How do you bind a greasy patch with charged edges? Our target, a bacterial protein containing a LuxR-type helix-turn-helix domain, offers helical surfaces lined with leucines and tyrosines, bordered by acidic and other polar side chains. A partner has to cover the former without stranding the latter away from water. The structures and all effects on binding that follow are computed, not measured.

Here is the target: MSQPTDPDRFLAQLEQHKGILYTVANAYCQRREDRGDLIQEMVVELWRAYPSFDGRAAFSTFMHRIAVNVAISVFRGESRRIRDALPIEEFGMDLAAADRVRDADSDDLHALHQLISRLDETNRALILLYLEGYGQDDIAEMIGLTATNVATRINRIKQRLQRDYAASEDFA

And here is our first working design, a 68-residue minibinder: MSKKERVMAELRALIARLKYYAEQPPSPENDAIKQELFERVRALEMLGFVPFDDEELEEEYRRLKRQR

Predicted complex (target, then binder):
């Protein structure tokens, strides 16, 4: 797929798909500074992994996989900060754009994201990928679970979210 | 109108829009609109809202889901 690492090509693909990073970061971080830190970690890891991207999957799928796994790792306390990575602004990322993506969510997506924020870090990733339309086999491969485990988790999460939604007056 | 009735009306409108755009020529703008509409429908499905009361609409949603 890729020639030797090409920064211009990476930047073009990142620009085309950067909304993915905003969506994931918004689901994991309520504070603006934390979202900026998480987006930076995602971009650093995307850059590091890019030479290994072979094009068998779409770039958006590659990006989703990296983004959710960085988010999981950060929230488990497993991630190391990478302080001398490329500046987030050089990649066209900014916190105002992330805020606009969050603020542009439809009422139904916004309400769902409020409920999702109460899930653990792995189940959040699972539901975000589900909402994007990924199949259970793809989700399982992307986050390191079995397809059966993914199916069980999705069903359990659905039941929990439906119960919480039915009880919530604030969602209407 | 109850909360459930309001949400089901929104779901029906979303699926109708998905059907319309599914019949249009492909384009980056058209594809982006379909993706947004699909995400909204899946969010409502996740919350337990499906078009069980409308057999034709439910079949159309299943068809659109397979196309992804």
């Amino acid at each position: 797929m890729s020639q030797p690492t090409d920064p211009d090509r990476f930047l073009a693909q990142l620009e085309q798909h950067k909304g993915i990073l905003y969506t994931v970061a918004n689901a994991y971080c309520q504070r603006r500074e934390d979202r900026g830190d998480l987006i930076q970690e995602m971009v650093v890891e995307l850059w590091r992994a890019y030479p290994s991207f072979d094009g068998r999957a779409a770039f958006s799928t590659f990006m989703h996989r990296i983004a959710v796994n960085v988010a999981i790792s950060v929230f488990r306390g497993e991630s190391r900060r990478i302080r001398d990575a490329l500046p987030i602004e050089e990649f066209g990322m900014d916190l105002a754009a992330a805020d606009r993506v969050r603020d542009a969510d439809s009422d139904d997506l916004h309400a769902l994201h409020q409920l999702i924020s109460r899930l653990d870090e792995t189940n959040r990733a699972l539901i975000l990928l589900y909402l994007e339309g990924y199949g259970q086999d793809d989700i399982a491969e992307m986050i390191g679970l079995t397809a059966t485990n993914v199916a069980t988790r999705i069903n359990r999460i659905k039941q929990r979210l439906q119960r919480d939604y039915a009880a919530s007056e604030d969602f209407a | 109108m109850s909360k459930k009735e309001r949400v089901m009306a929104e779901l029906r409108a979303l699926i109708a829009r998905l059907k319309y755009y599914a019949e249009q020529p492909p384009s980056p703008e058209n594809d982006a609109i379909k993706q947004e509409l699909f995400e909204r429908v899946r969010a409502l499905e996740m919350l337990g809202f499906v078009p069980f009361d409308d057999e034709e609409l439910e079949e159309e949603y299943r068809r659109l889901k397979r196309q992804r």

Its second helix supplies most of the contacts. Each new design mutates the working design and is compared with it.

## Design 1: L47F+F49I

L47F+F49I is predicted to diminish binding. Binder L47, ending helix 2, rests against target L112 and Y165, and F49 in the following loop also leans on Y165. The variant has no reliable placement on the target. Both replacements are hydrophobic, so shape may matter here, though we cannot say which is responsible.

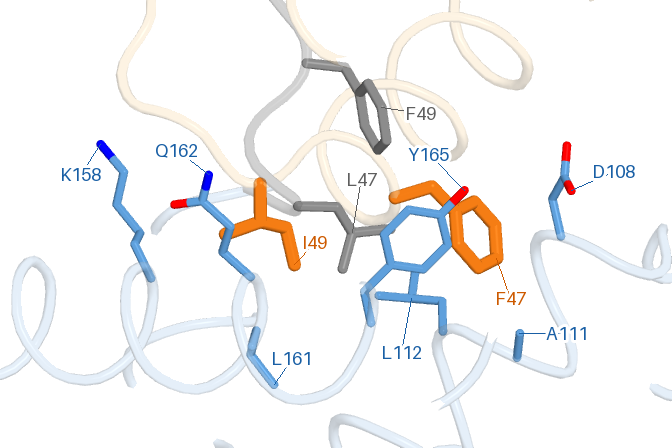
L47F+F49I near target L112, L161 and Y165, with old side chains gray, new ones orange and target residues blue. In every panel, a dashed line is a polar contact in that particular model; the text counts only contacts that most of the models share.

## Design 2: K3E+F49R

With K3E+F49R, predicted affinity decreases. Binder K3, in helix 1, and F49 both lie against target Y165. One mutation reverses a charge and the other trades an aromatic ring for a cation. Either could disturb the cover over that tyrosine, and no dependable complex emerges.

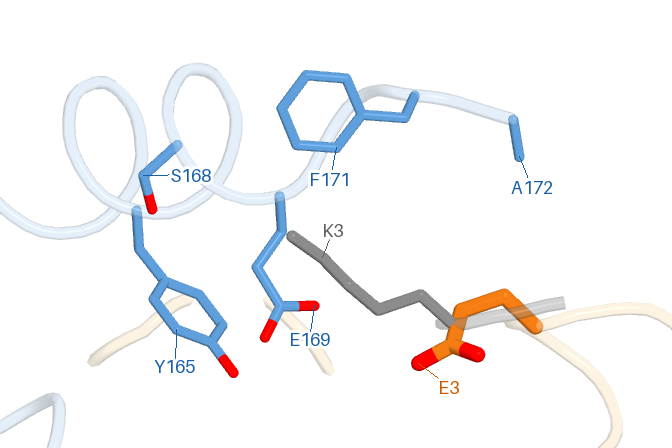
K3E with target Y165 and E169.

## Design 3: L44N

L44N is predicted to destabilize the complex. The leucine, in helix 2, lies against target D108, while the asparagine variant finds no clear binding position. Asparagine is polar and a poor helix former, and either property might be the cost.

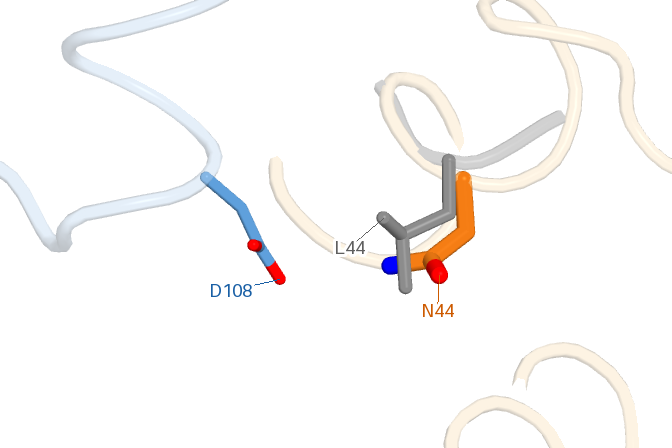
L44N beside target D108.

## Design 4: E45D

Predicted affinity falls with E45D. This helix 2 glutamate only grazes target Y130, K158 and Q162, yet shortening it leaves the docking uncertain. Those light contacts hardly explain the result; aspartate's lower helix propensity may contribute.

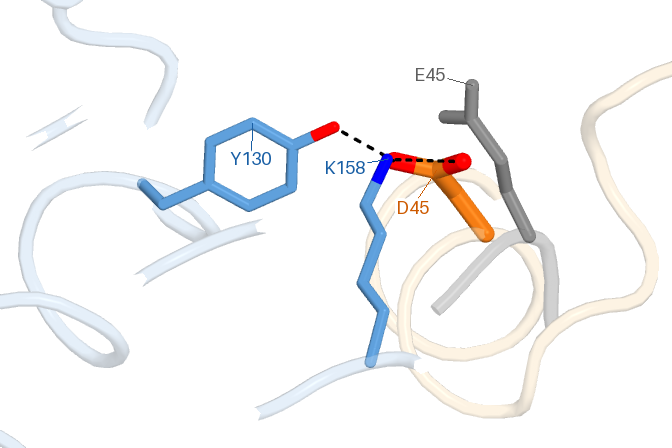
E45D with target Y130 and K158.

## Design 5: G48L

G48L leaves predicted binding about the same. The glycine, just past helix 2, skims target Q162, and the leucine hydrogen-bonds to it through the backbone. The binder shifts: its R6 gains a salt bridge to target D108, but F49 leaves target Y165. The exchanges seem to cancel, and we keep the starting design.

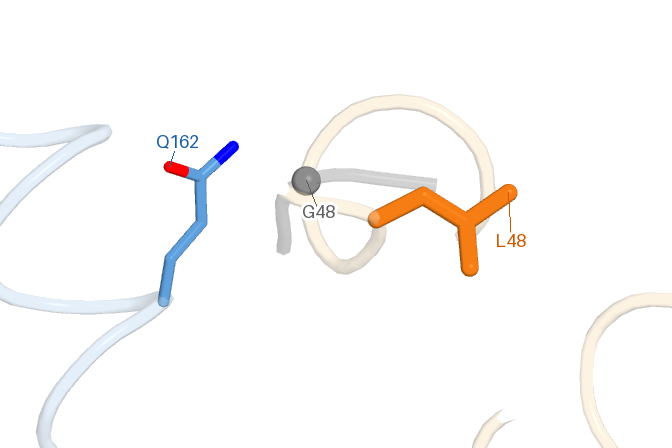
G48L next to target Q162.

## Design 6: R40L+A43V

For R40L+A43V, predicted affinity is essentially unchanged. In helix 2, R40 touches target S106 and L109 and forms a salt bridge with D108; leucine instead meets L109, L112 and H113. Valine at 43 presses on target L131, which alanine only brushes. The binder moves, losing the hydrogen bond from its Q35 to the backbone of target E132. Extra hydrophobic contact brings no net gain.

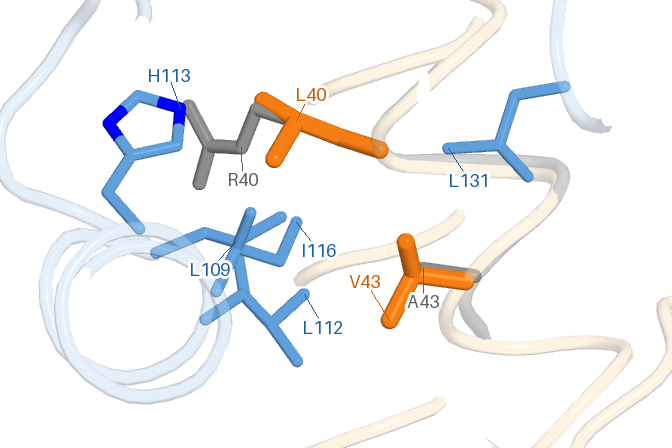
R40L+A43V near target L109, L112, H113 and L131, with the old binder laid onto the new pose.

## Design 7: E39D+L44A

E39D+L44A makes little difference to predicted binding. Binder E39, in helix 2, sits near the like charge of target E132, whereas aspartate hydrogen-bonds to target T23. Alanine at 44 gives up target D108 and only skims L109 and L112. As the binder repositions, helix 1 gains contact with target L109 while binder R42 loses Y130, apparently an even trade.

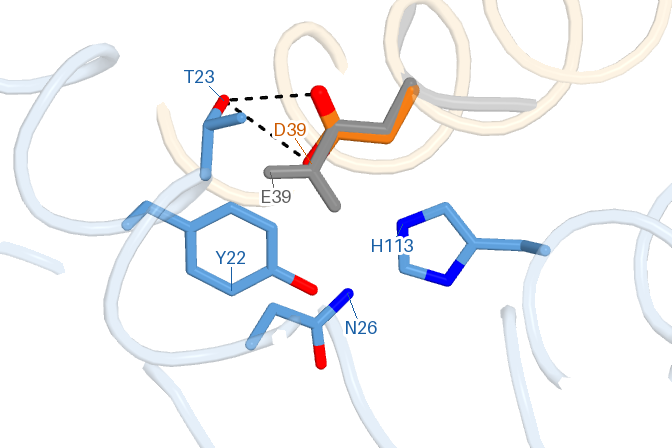
E39D near target T23, with the old binder laid onto the new pose.

## Design 8: L47T+R68H

L47T+R68H is predicted to weaken binding. Threonine offers target L112 and Y165 less hydrophobic surface than leucine, and histidine lacks the reach of the binder's terminal R68, which hydrogen-bonds to the backbone of target E132. The variant cannot be placed reliably, and either mutation could be the cause.

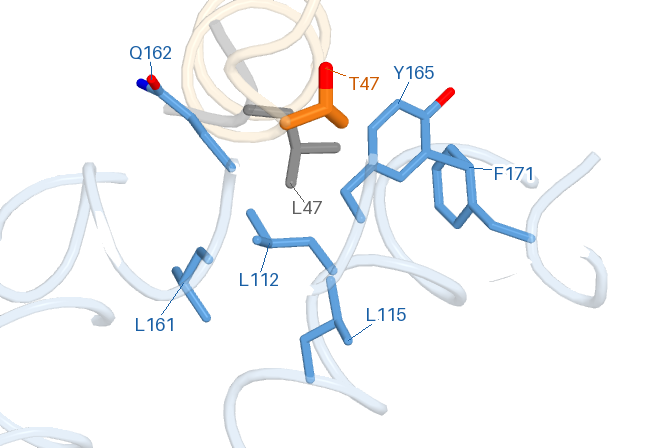
L47T near target L112 and Y165, with the variant laid onto the earlier design's pose.

## Design 9: A43G

A43G is predicted to boost binding greatly. Alanine and glycine alike make only glancing contact from helix 2 with target L109, L112 and L131, so the changes lie elsewhere. Binder E10 gains a hydrogen bond to target S106, R40 a salt bridge to D105, and R42 contact with G133. Meanwhile, binder L44 leaves target D108 and M46 leaves L112.

Glycine usually costs helix stability, but losing the methyl may let this helix settle more comfortably. That is an inference, and valine was tolerated here alongside R40L, in a shifted pose. A43G enters the working design.

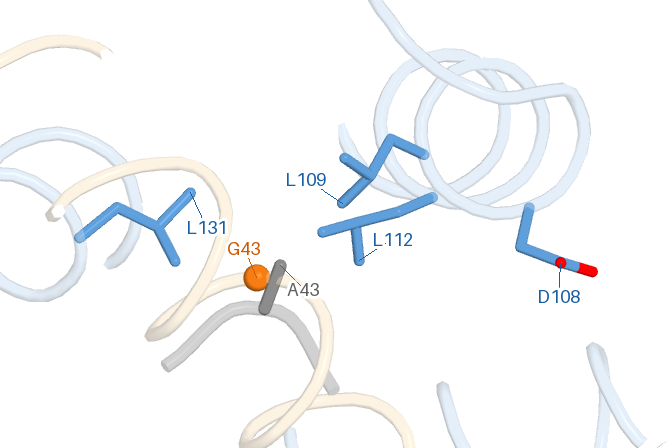
A43G facing target L109, L112 and L131.

## Design 10: L44F

L44F has no appreciable effect on predicted affinity. Binder L44 now rests on target L109, and phenylalanine does the same, while binder L47 loses contact with target D108. The larger ring finds no new partner, so leucine stays.

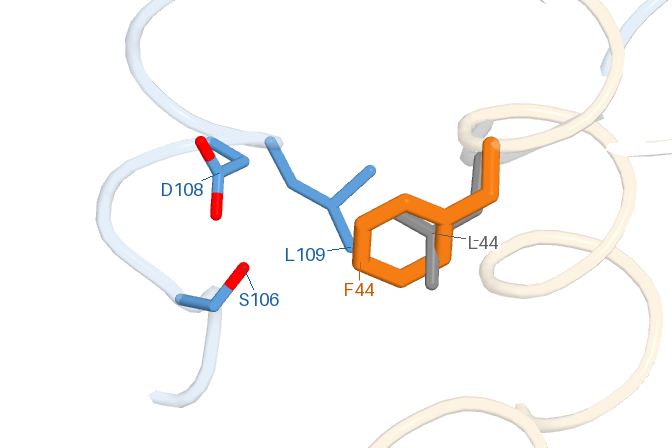
L44F with target D108 and L109.

## Design 11: Q35R

Q35R is predicted to stabilize the complex. Glutamine, in helix 2, hydrogen-bonds to the side chain and backbone of target E132. Arginine forms a salt bridge with that glutamate, lies along target I20 and hydrogen-bonds to T23. Binder P28 also reaches target Q16, although R42 loses G133. A long cation plausibly suits this spot because it can pair with the acid while reaching a second stretch of the target. We carry Q35R forward.

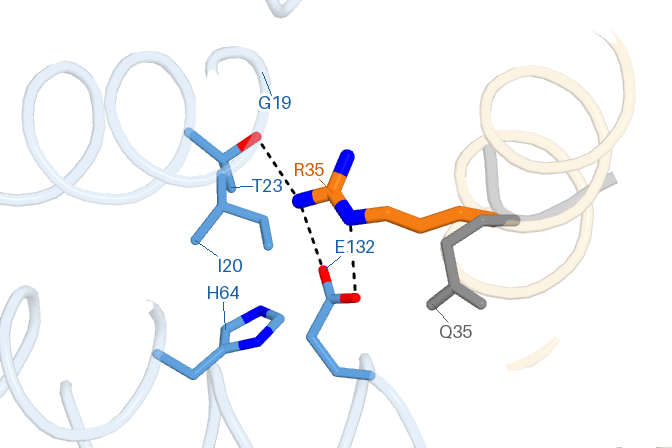
Q35R among target I20, T23 and E132.

## Design 12: R6K+G48K

Predicted affinity decreases sharply with R6K+G48K. Binder R6, in helix 1, forms a salt bridge with target D108, and G48 sits lightly by Q162. The variant has no trustworthy bound arrangement. Lysine keeps the charge at 6 but lacks arginine's forked geometry. Position 48 accepted leucine earlier, but may not accept a charge, so we cannot separate the two.

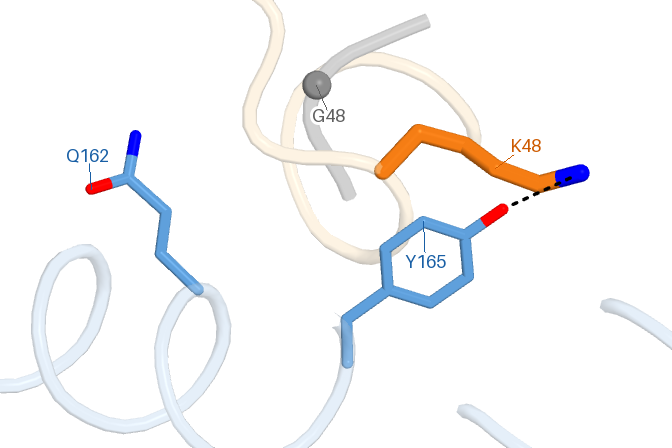
G48K near target Q162 and Y165.

## Design 13: F38Y

With F38Y, predicted binding holds steady. Phenylalanine, in helix 2, grazes target L131, E132 and G133, and tyrosine makes fuller contact with the last two. Its hydroxyl gains no hydrogen bond to the target, which may be why it adds nothing. We keep F38.

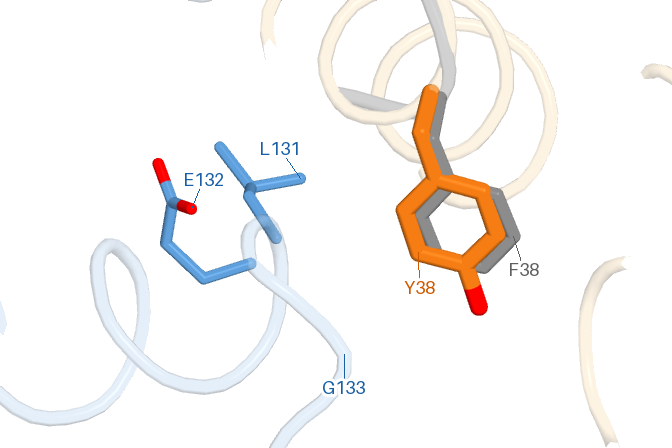
F38Y beside target L131, E132 and G133.

## Design 14: K3Q+M46Q

K3Q+M46Q is predicted to destabilize the complex severely. Binder K3 now only brushes target Y165, but M46, in helix 2, nestles among L112, I127, Y130 and L161, its backbone hydrogen-bonded to Q162. The variant's docking becomes unreliable. Putting an amide in that hydrophobic pocket is the likelier cause, though it is not tested alone.

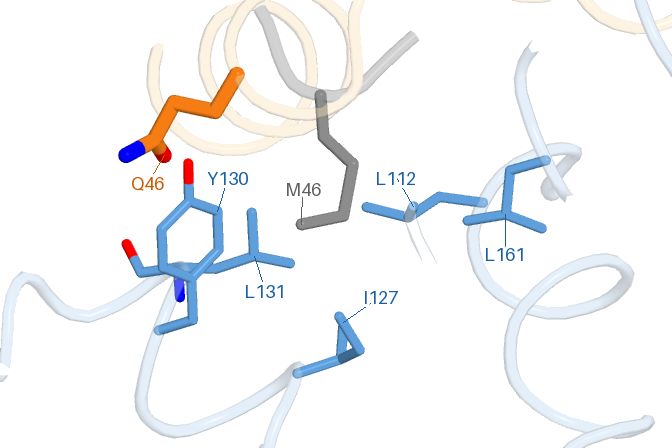
M46Q among target L112, I127, Y130 and L161.

## Design 15: E10F+F38V

A large drop in predicted affinity follows E10F+F38V. Binder E10, in helix 1, hydrogen-bonds to target S106 despite the nearby charge of D108, and phenylalanine cannot make that bond. Valine shrinks the side chain beside target L131 to G133 and is less suited to a helix. No convincing complex remains, and both mutations are suspects.

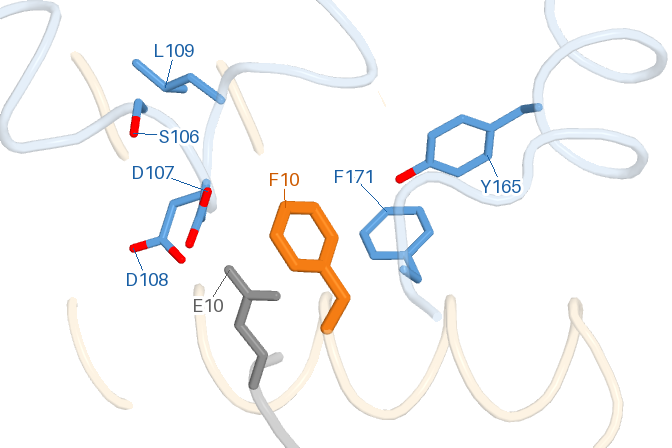
E10F near target S106 and D108.

## Design 16: V7H

V7H is predicted to diminish binding greatly. Valine, in helix 1, makes slight contact with target D108. Histidine gains a hydrogen bond to target Y165, and binder E45 gains one to Y130. But binder E10 loses target S106, P28 loses Q16, and R35 loses I20. The bulkier ring seems to buy its bond at the expense of contacts across the interface.

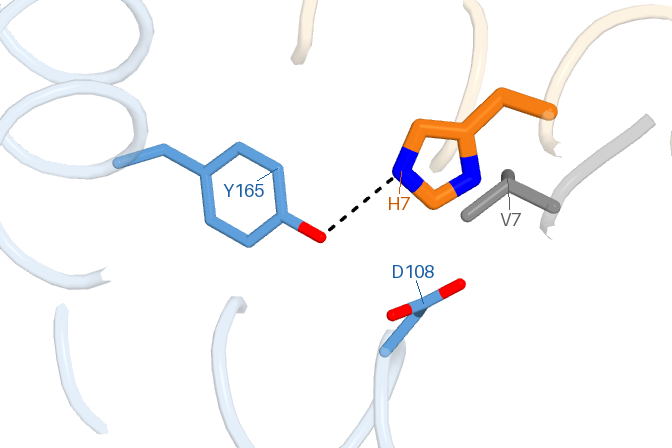
V7H with target D108 and Y165.

## Design 17: A32E+R42A

Predicted affinity increases with A32E+R42A, both in helix 2. Alanine 32 has no persistent target contact, and glutamate merely grazes target G19. R42 touches target Y130 and L131 and hydrogen-bonds to the Y130 backbone; alanine keeps only L131. The contacts do not explain the gain, and neither mutation can take the credit alone. Both join the working design.

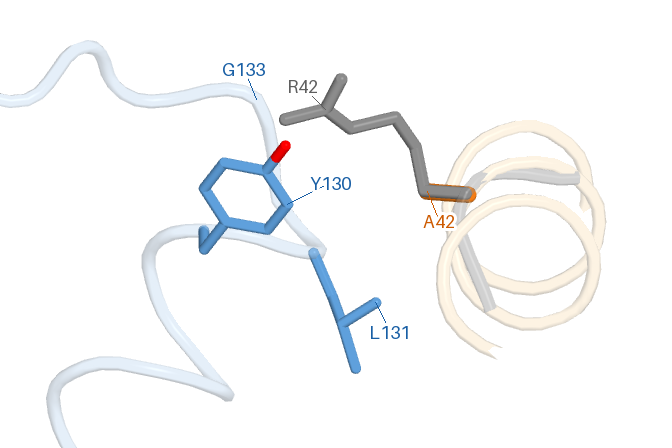
R42A near target Y130, L131 and G133.

## Design 18: L44F

In this new background, L44F again leaves predicted affinity about level. Both side chains rest on target L109, suggesting that leucine already supplies the useful contact. We retain it.

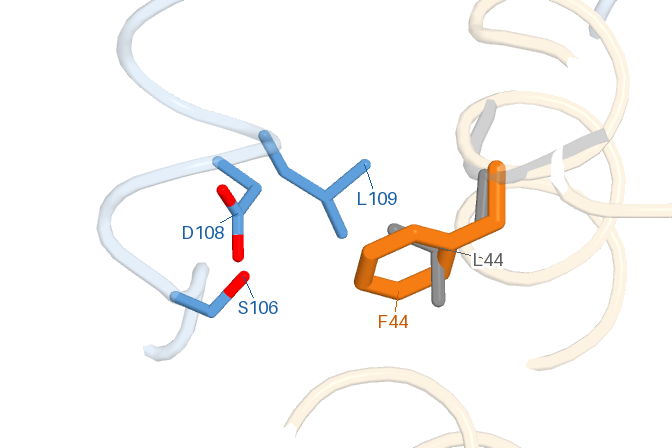
L44F beside target S106, D108 and L109.

## What this target wants

The best design carries A32E+Q35R+R42A+A43G. Its modelled interface is confident, and its predicted binding is far stronger than at the start.

Its sequence is: MSKKERVMAELRALIARLKYYAEQPPSPENDEIKRELFERVAGLEMLGFVPFDDEELEEEYRRLKRQR

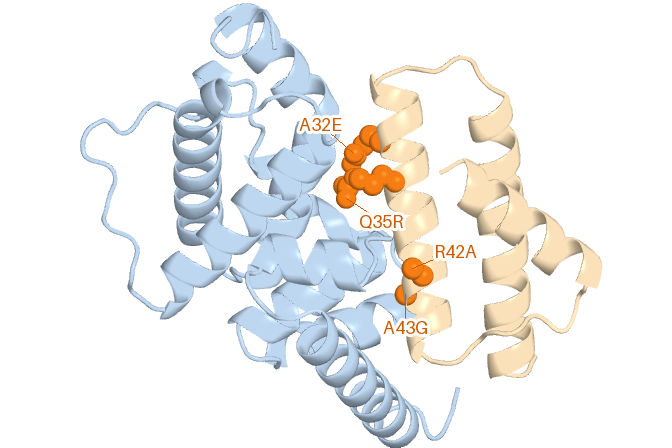
The final complex, with the target pale blue, the binder pale orange and side chains that differ from the start as orange spheres.

The predictions favor a hydrophobic core: binder M46 among target L112, I127, Y130, L131 and L161, with L47 and F49 covering Y165. Every design altering these three fares worse, although always with two mutations at once. Leucine or phenylalanine at binder 44 serves for target L109. Nearby, the predictions favor glycine at 43, and alanine at 42 when paired with E32.

Around that core they favor cations facing the target's acids, most clearly binder R35, which spans target E132, I20 and T23. In the final model, binder R40 also pairs with target D105 and K3 with E169, while E10 hydrogen-bonds to S106.

They disfavor histidine at binder 7, asparagine at 44, aspartate at 45 and, less certainly, polar residues in the core. Above all, they favor judging the whole interface, since a new local contact can cost more than it brings.